Mutational analysis of a nanobody designed against a Synechococcales protein

The target is a protein from Synechococcales annotated as a possible insulin-like growth factor binding protein, and the sequence used may be one domain of it. The site is a set of strands bearing aromatic, methionine and polar side chains, together with nearby loops that hold several acidic residues.

Target sequence: MESLSEAVDGPGPNDLLRRVAAAADLCLKPHRHAVVISSEPGEEECTLRLQCRRADGERAELNDIELEIYRSGEDLHLMLSWPEQTDHPMLWQGNHPVWMDGDSGQRCERPVAGAALEALARRLRALLSPAQP

Starting nanobody (VHH) sequence: EVQLLESGGGLVQPGGSLRLSCAASGFTFKRFPMSWVRQAPGKGPEWVSGITGTRGNAYYAASVKGRFTISRDNSKNTLYLQMNSLRAEDTAVYYCARGGFGDPDDPSDPRGQGTLVTVSS

In silico complex, binder last:
């Protein structure tokens, strides 16, 4: 399995950043997303920022998503959060979604906006973890 | 194989302090979120503290906030829990977990064998 540092630097249609942006656009309508690297990627971890824009092209920074990818062997976890709204819950997505309160870090109920983020997380897990036949 | 080995537990009087350590191996420890979970006799597991990946944000259960401090040393592949102002209700087996935010039975969130902390007069 290709390391995350190689995946984020890949050219062409298999470019991880383009594929993440497409998934975000699909799951978080009506917004559009540009994906940037927010910390230097390693072999088993990287952090991406999904920069949100409204349909008219204006930045909607409050809706930006931070995506942290953790891959160890066959184990894959994603952390998704709203970096400009740090009081909002964070999603820890392994085999199951876990929502954590933004202030305390304790497990909490999924927020209303969280359904779309869970859908995105499931799609990204499929993208990053090739399915078995 | 992921391995997590806790140490530093023991018997301490109320008001005392202990520092727990967790030696990690079998994965790239750097930036993986980590947590401490405890289980008191006859009770279910209770999340105590977590530290996030690259940014290292620390989070605490209300019952320990202000008294416990989580930290990590990536050069030693070690997670720490500094426990101050200990109380009888802190008595538990303390487990180090990779992630540890998900289902406690989820094998993709491994934890160690635990270290016993007893707070008693």
């Amino acid at each position: 399995m290709e390391s995350l540092s190689e995946a984020v630097d890949g050219p062409g249609p298999n470019d991880l950043l383009r594929r993440v942006a497409a998934a975000a656009d699909l799951c978080l309508k009506p917004h559009r997303h540009a994906v940037v690297i927010s910390s230097e990627p390693g072999e088993e971890e990287c952090t991406l920022r999904l920069q949100c824009r409204r349909a008219d092209g204006e930045r909607a920074e409050l809706n930006d998503i931070e995506l942290e990818i953790y891959r160890s062997g066959e184990d894959l976890h994603l952390m998704l959060s709203w970096p400009e709204q740090t009081d909002h819950p964070m999603l820890w997505q392994g085999n199951h979604p876990v929502w954590m309160d933004g202030d305390s870090g304790q497990r909490c109920e999924r927020p209303v906006a969280g359904a779309a983020l869970e859908a995105l997380a499931r799609r990204l897990r499929a993208l990053l973890s090739p399915a078995q036949p | 194989e992921v391995q997590l080995l806790e140490s530093g537990g023991g018997l301490v009087q109320p008001g005392g302090s202990l520092r727990l350590s967790c030696a990690a191996s079998g994965f790239t420890f750097k930036r993986f979120p980590m947590s401490w979970v405890r289980q008191a006799p006859g009770k279910g597991p209770e999340w105590v503290s977590g530290i996030t990946g690259t940014r290292g944000n620390a989070y605490y259960a209300a019952s320990v906030k202000g008294r416990f401090t989580i930290s990590r040393d990536n050069s030693k592949n070690t997670l720490y829990l500094q426990m101050n102002s200990l109380r009888a209700e802190d008595t538990a087996v303390y487990y180090c977990a990779r992630g540890g935010f998900g289902d406690p039975d989820d094998p993709s969130d491994p934890r160690g064998q635990g270290t016993l902390v007893t707070v008693s007069s």

Residues are numbered sequentially along each chain, with no antibody scheme applied. Every structure and outcome here reflects how a prediction model sees the interface, and none comes from a laboratory measurement. Each design adds one binder mutation to the best design so far, initially the starting nanobody, and is compared with it.

The first design carries F32L in CDR1, and predicted affinity falls sharply. The original phenylalanine rests against target E44 and Y70, whereas the leucine variant cannot be placed reliably on the target. Leucine is still hydrophobic, so the size and flat face of the ring probably matter beside the target tyrosine.

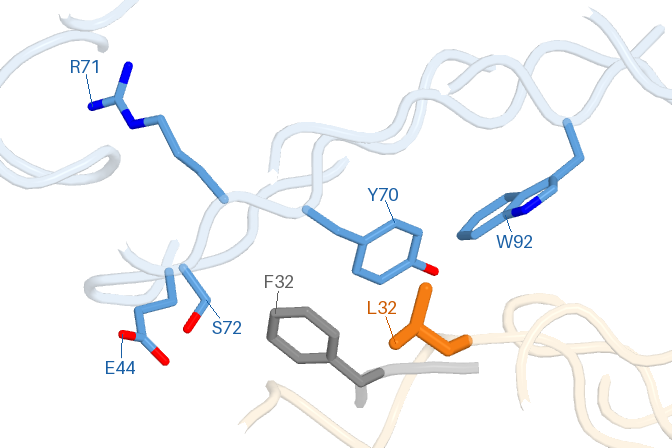
Close-up of F32L, with the old side chain in gray, the new one in orange, and target residues including E44 and Y70 in blue. Only one of the repeated predictions is pictured each time, with dashes for its possible hydrogen bonds; the text counts only contacts that most of the models share.

F101L, in CDR3, is predicted to be harmful. Binder F101 lies against target W92 and M100, a hydrophobic patch on the strands, and with leucine the binding mode becomes uncertain. Aromatic rings pair well with tryptophan and methionine, and a smaller aliphatic group may cover them less fully.

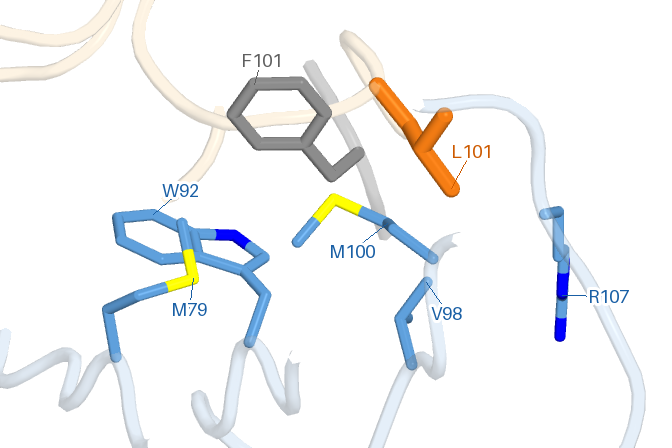
F101L laid onto the earlier design's pose, with target residues including W92 and M100.

With R98N in CDR3, predicted affinity drops steeply. The arginine donates a hydrogen bond to target S72 and forms a salt bridge with target D75. Asparagine is neutral and much shorter, so it is unlikely to replace both interactions, and no dependable complex is modelled.

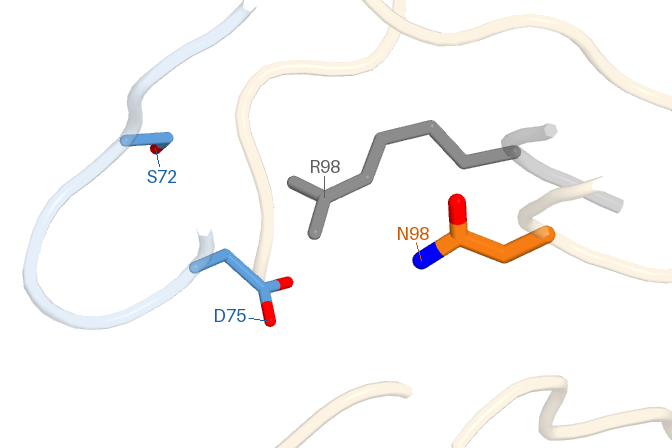
R98N beside target S72 and D75.

R98L, at the same position, is predicted to be very harmful. Leucine offers neither charge nor side-chain hydrogen bonds to target S72 and D75, and the binder's placement is again unresolved. Since a polar and a nonpolar replacement both do badly, arginine's reach and positive charge seem to be what count.

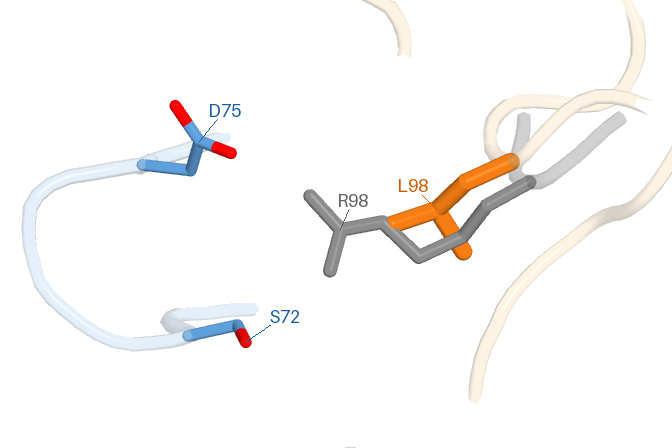
R98L beside target S72 and D75.

The CDR1 mutation T28R lowers predicted affinity by a wide margin. Binder T28 sits against target E44 and hydrogen-bonds to it through both backbone and side chain. Arginine might seem a natural partner for glutamate, but the variant has no well-defined docking. Its long side chain may be unable to reproduce the close fit of a small hydroxyl-bearing residue.

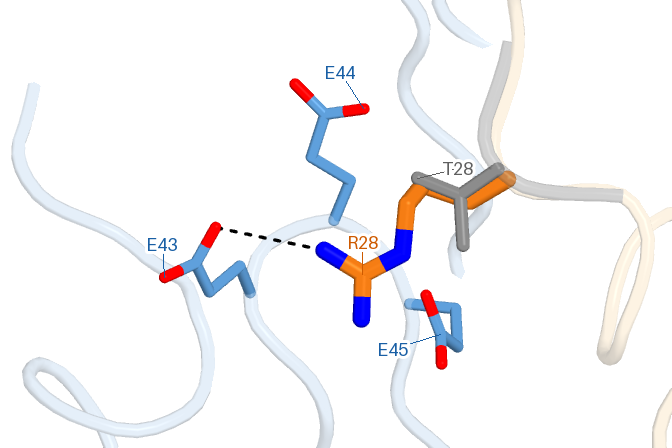
T28R with target E43, E44 and E45.

Placing G102P in CDR3 brings a large fall in predicted affinity. The glycine only grazes target W92 and V98, yet the proline variant yields no trustworthy complex. A backbone effect is plausible, because glycine allows loop conformations that the proline ring forbids, and this residue directly follows binder F101.

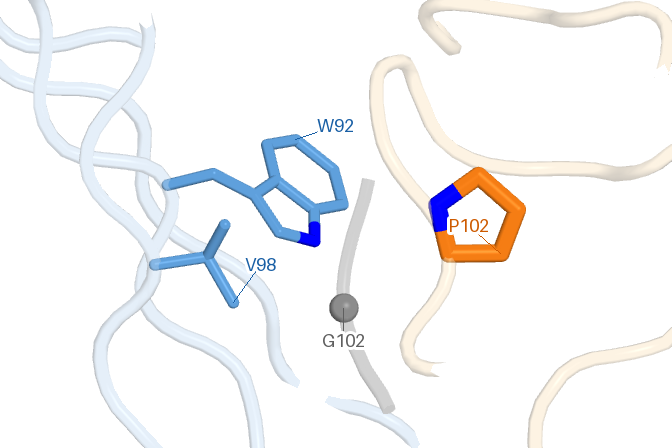
G102P with target W92 and V98.

S108Q, further along CDR3, reduces predicted affinity. The serine nestles against target D75, the salt-bridge partner of binder R98. The longer glutamine may crowd this spot, although its model is too uncertain to show that.

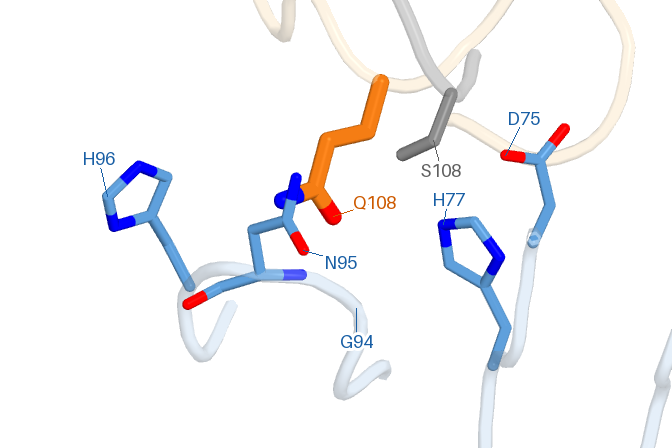
S108Q superimposed on the earlier design's pose, with target residues including D75 and H77.

The design with F27L in CDR1 is predicted to bind more weakly. Binder F27 makes only glancing contact with target E44 and S72, and the variant's orientation is unclear, so the contacts explain little. A phenylalanine here commonly supports the CDR1 fold, a role leucine may fill less well.

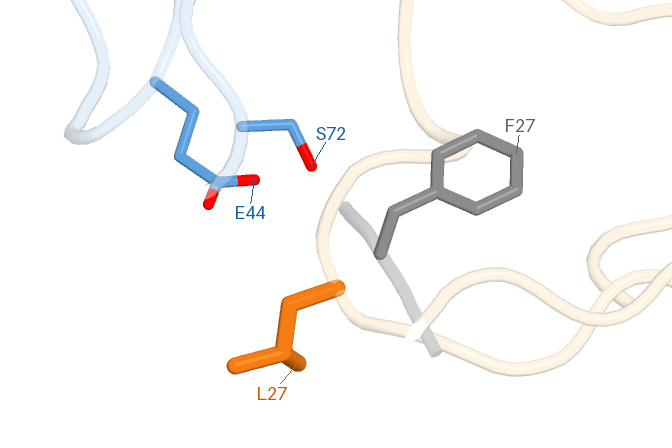
F27L laid onto the earlier design's pose, with target E44 and S72.

F101I in CDR3 is predicted to be strongly harmful. The ring that covers target W92 and M100 is removed, and no convincing arrangement of the two proteins emerges. Together with F101L, this suggests that hydrophobicity alone is insufficient here. Isoleucine's branching next to the backbone may add to the cost.

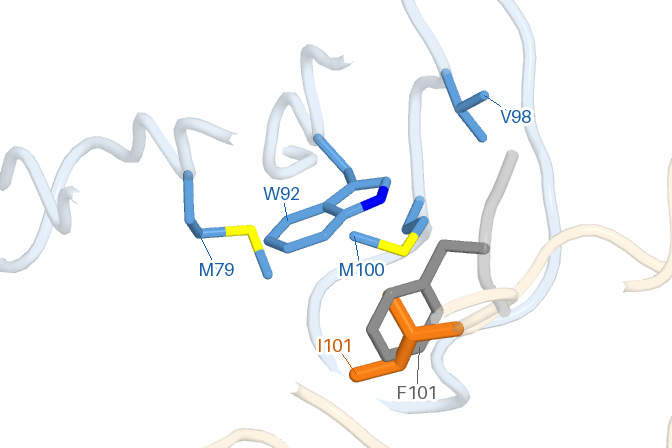
F101I with target M79, W92, V98 and M100.

With D109L near the end of CDR3, predicted affinity rises. The aspartate hydrogen-bonds to target H77, while the leucine has no persistent target partner, so direct contacts do not explain the gain. Removing a negative charge may suit an acidic site, or leucine may favor a useful loop shape. The D109L design becomes the best design so far, and the mutation is carried forward.

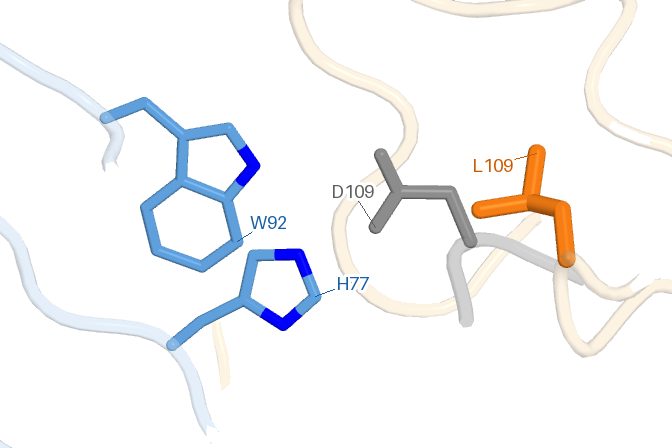
D109L with target H77 and W92.

Adding G99P in CDR3 makes predicted affinity fall steeply. The glycine just brushes target W92, whereas the proline presses against both W92 and H77 of the target. The added contact is evidently outweighed, perhaps by strain from restricting the loop backbone.

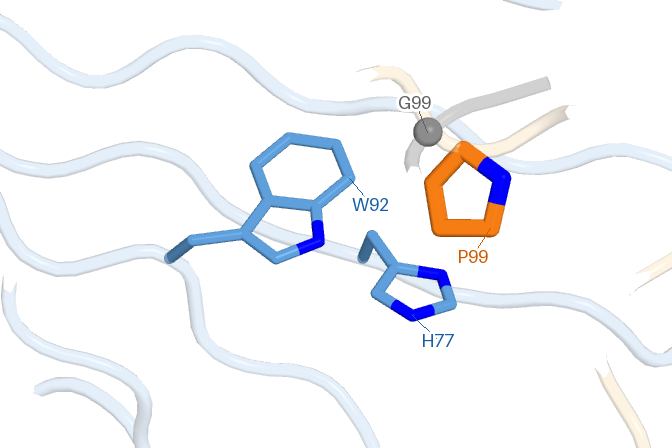
G99P with target H77 and W92.

A58P, in CDR2, is predicted to be harmful. Neither alanine nor proline touches the target consistently, and the loss comes despite a new contact between binder W47 and target G105. The contacts leave this unexplained, though proline could disturb the backbone next to the interface residue Y59 of the binder.

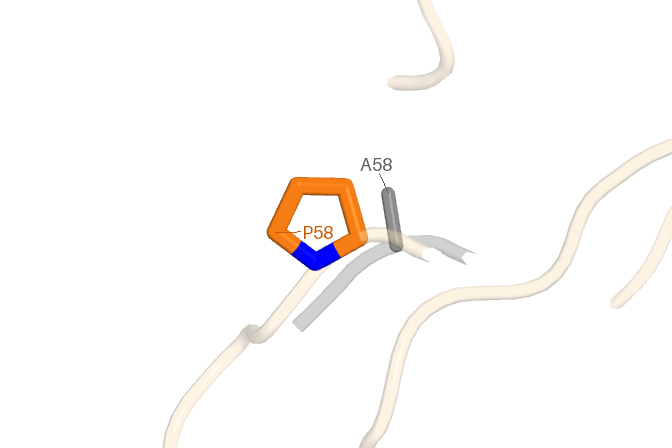
Close-up of A58P, with no target residue near enough to be drawn.

For R31F in CDR1, the predicted loss of affinity is large. Binder R31 hydrogen-bonds to the backbone of target E40 and lies along target E45. A phenyl ring cannot donate that bond or complement this glutamate-rich stretch, which probably accounts for the lack of a settled binding mode.

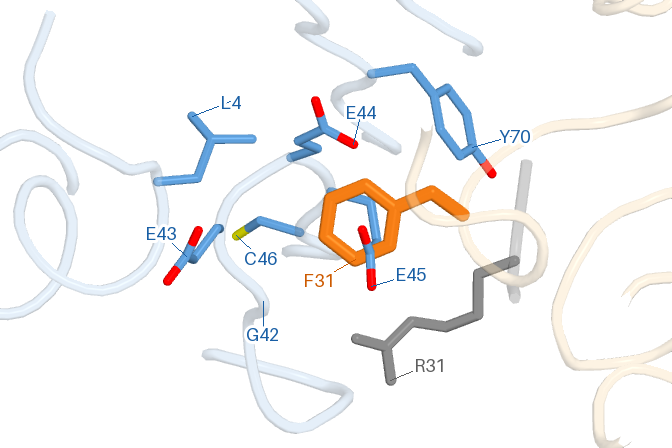
R31F overlaid on the earlier design's pose, with target residues including E44, E45 and Y70.

R55G in CDR2 is predicted to be severely harmful. It deletes the side chain that forms a salt bridge with target E66, and the variant cannot be positioned with any certainty. Loss of the charge pair is the simplest explanation, although added loop flexibility may contribute.

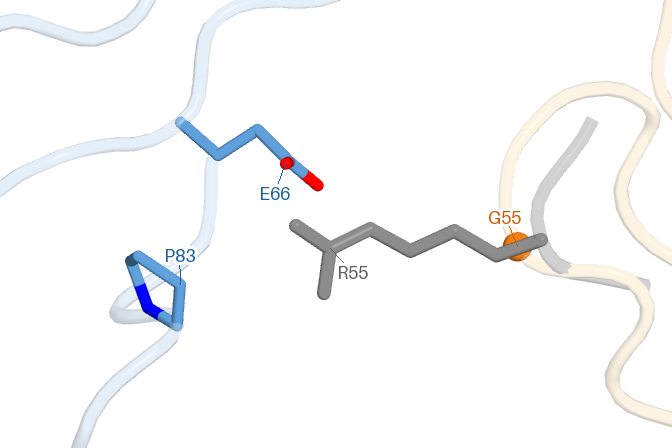
R55G laid onto the earlier design's pose, with target E66 and P83.

G102P is tried again, now alongside D109L, and predicted affinity falls sharply. In this background, the backbone of binder G102 hydrogen-bonds to target R107. The proline variant again lacks a reliable placement. Proline could disrupt that bond, but its cost in both backgrounds points to a more general need for glycine's backbone freedom.

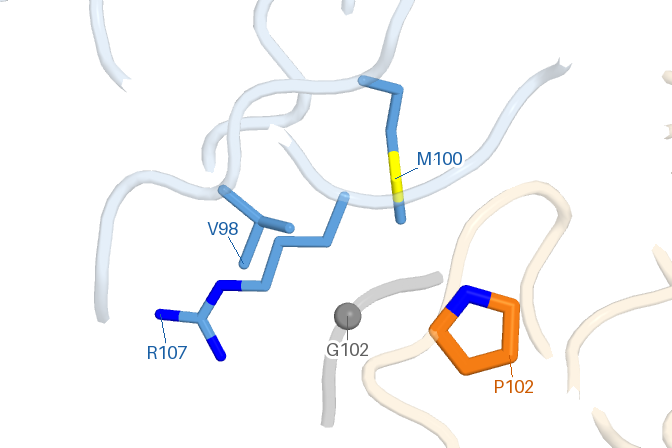
G102P with target V98, M100 and R107.

F101N in CDR3 causes a major drop in predicted affinity. A small polar amide replaces the ring lying on target W92 and M100, and the modelled complex is no longer credible. Leucine, isoleucine and asparagine all fall short of phenylalanine, consistent with a patch that prefers a broad aromatic surface.

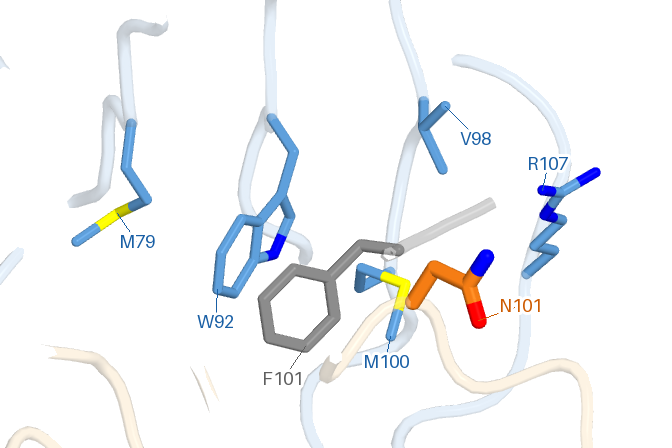
F101N with target residues including W92, M100 and R107.

With K30S in CDR1, predicted affinity rises greatly. The lysine only skims target E45 and the serine makes no lasting target contact, but the binder shifts its position. Binder F32 gains contact with target E45, binder W47 with target M100, and binder T52 with target M79. Binder T28 meanwhile loses its hydrogen bonds and packing with target E44. The benefit therefore seems indirect, with the smaller residue perhaps letting the binder settle more fully onto the target's methionines. The mutation is kept.

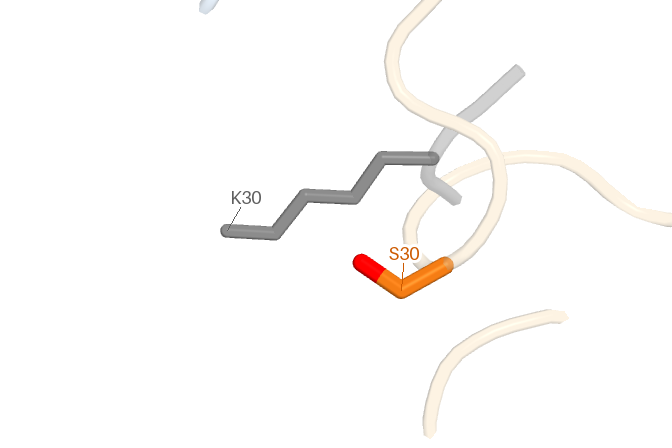
Close-up of K30S, with no target residue near enough to be drawn.

The best design overall is K30S+D109L, which has a confidently modelled interface and a predicted affinity far above that of the start.

Final sequence: EVQLLESGGGLVQPGGSLRLSCAASGFTFSRFPMSWVRQAPGKGPEWVSGITGTRGNAYYAASVKGRFTISRDNSKNTLYLQMNSLRAEDTAVYYCARGGFGDPDDPSLPRGQGTLVTVSS

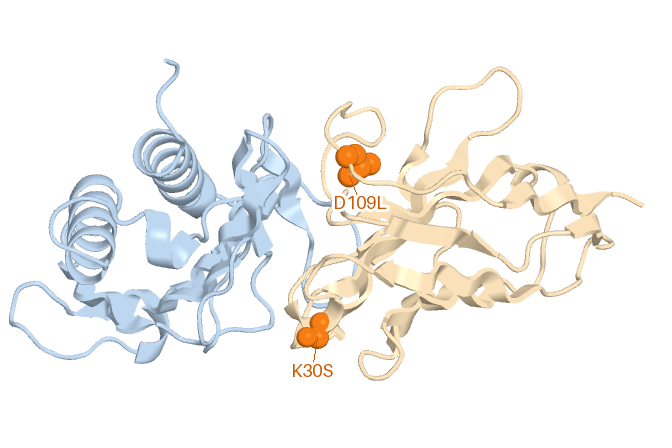
The whole final complex, with the target in pale blue, the binder in pale orange, and the side chains changed by K30S+D109L as orange spheres.

The predictions favor a binder that covers the target's hydrophobic strands with rings. In the final model, binder F101 lies on target M90, W92 and M100, and binder F32 on target Y70, E44 and E45. Phenylalanine is preferred to every replacement tried at both positions. Binder P33, W47, T52 and Y59 extend the coverage across target M79, M90 and M100, although these binder positions are untested by mutation.

Around this center, the predictions favor arginines that reach acidic partners. Binder R31 pairs with target E45, and binder R55 with target E66. Binder R98 pairs with target E44 in the final model and with target D75 in the starting one. Positive charge is not helpful everywhere, since threonine is preferred to arginine at binder position 28 in the starting design, and serine to lysine at position 30. At binder position 109, leucine is preferred to aspartate despite the lost hydrogen bond.

The predictions also favor keeping binder G99 and G102 as glycines, S108 small and F27 aromatic. They argue against proline at binder positions 58, 99 and 102, against trading the interface phenylalanines for nonaromatic residues, and against removing any of the paired arginines.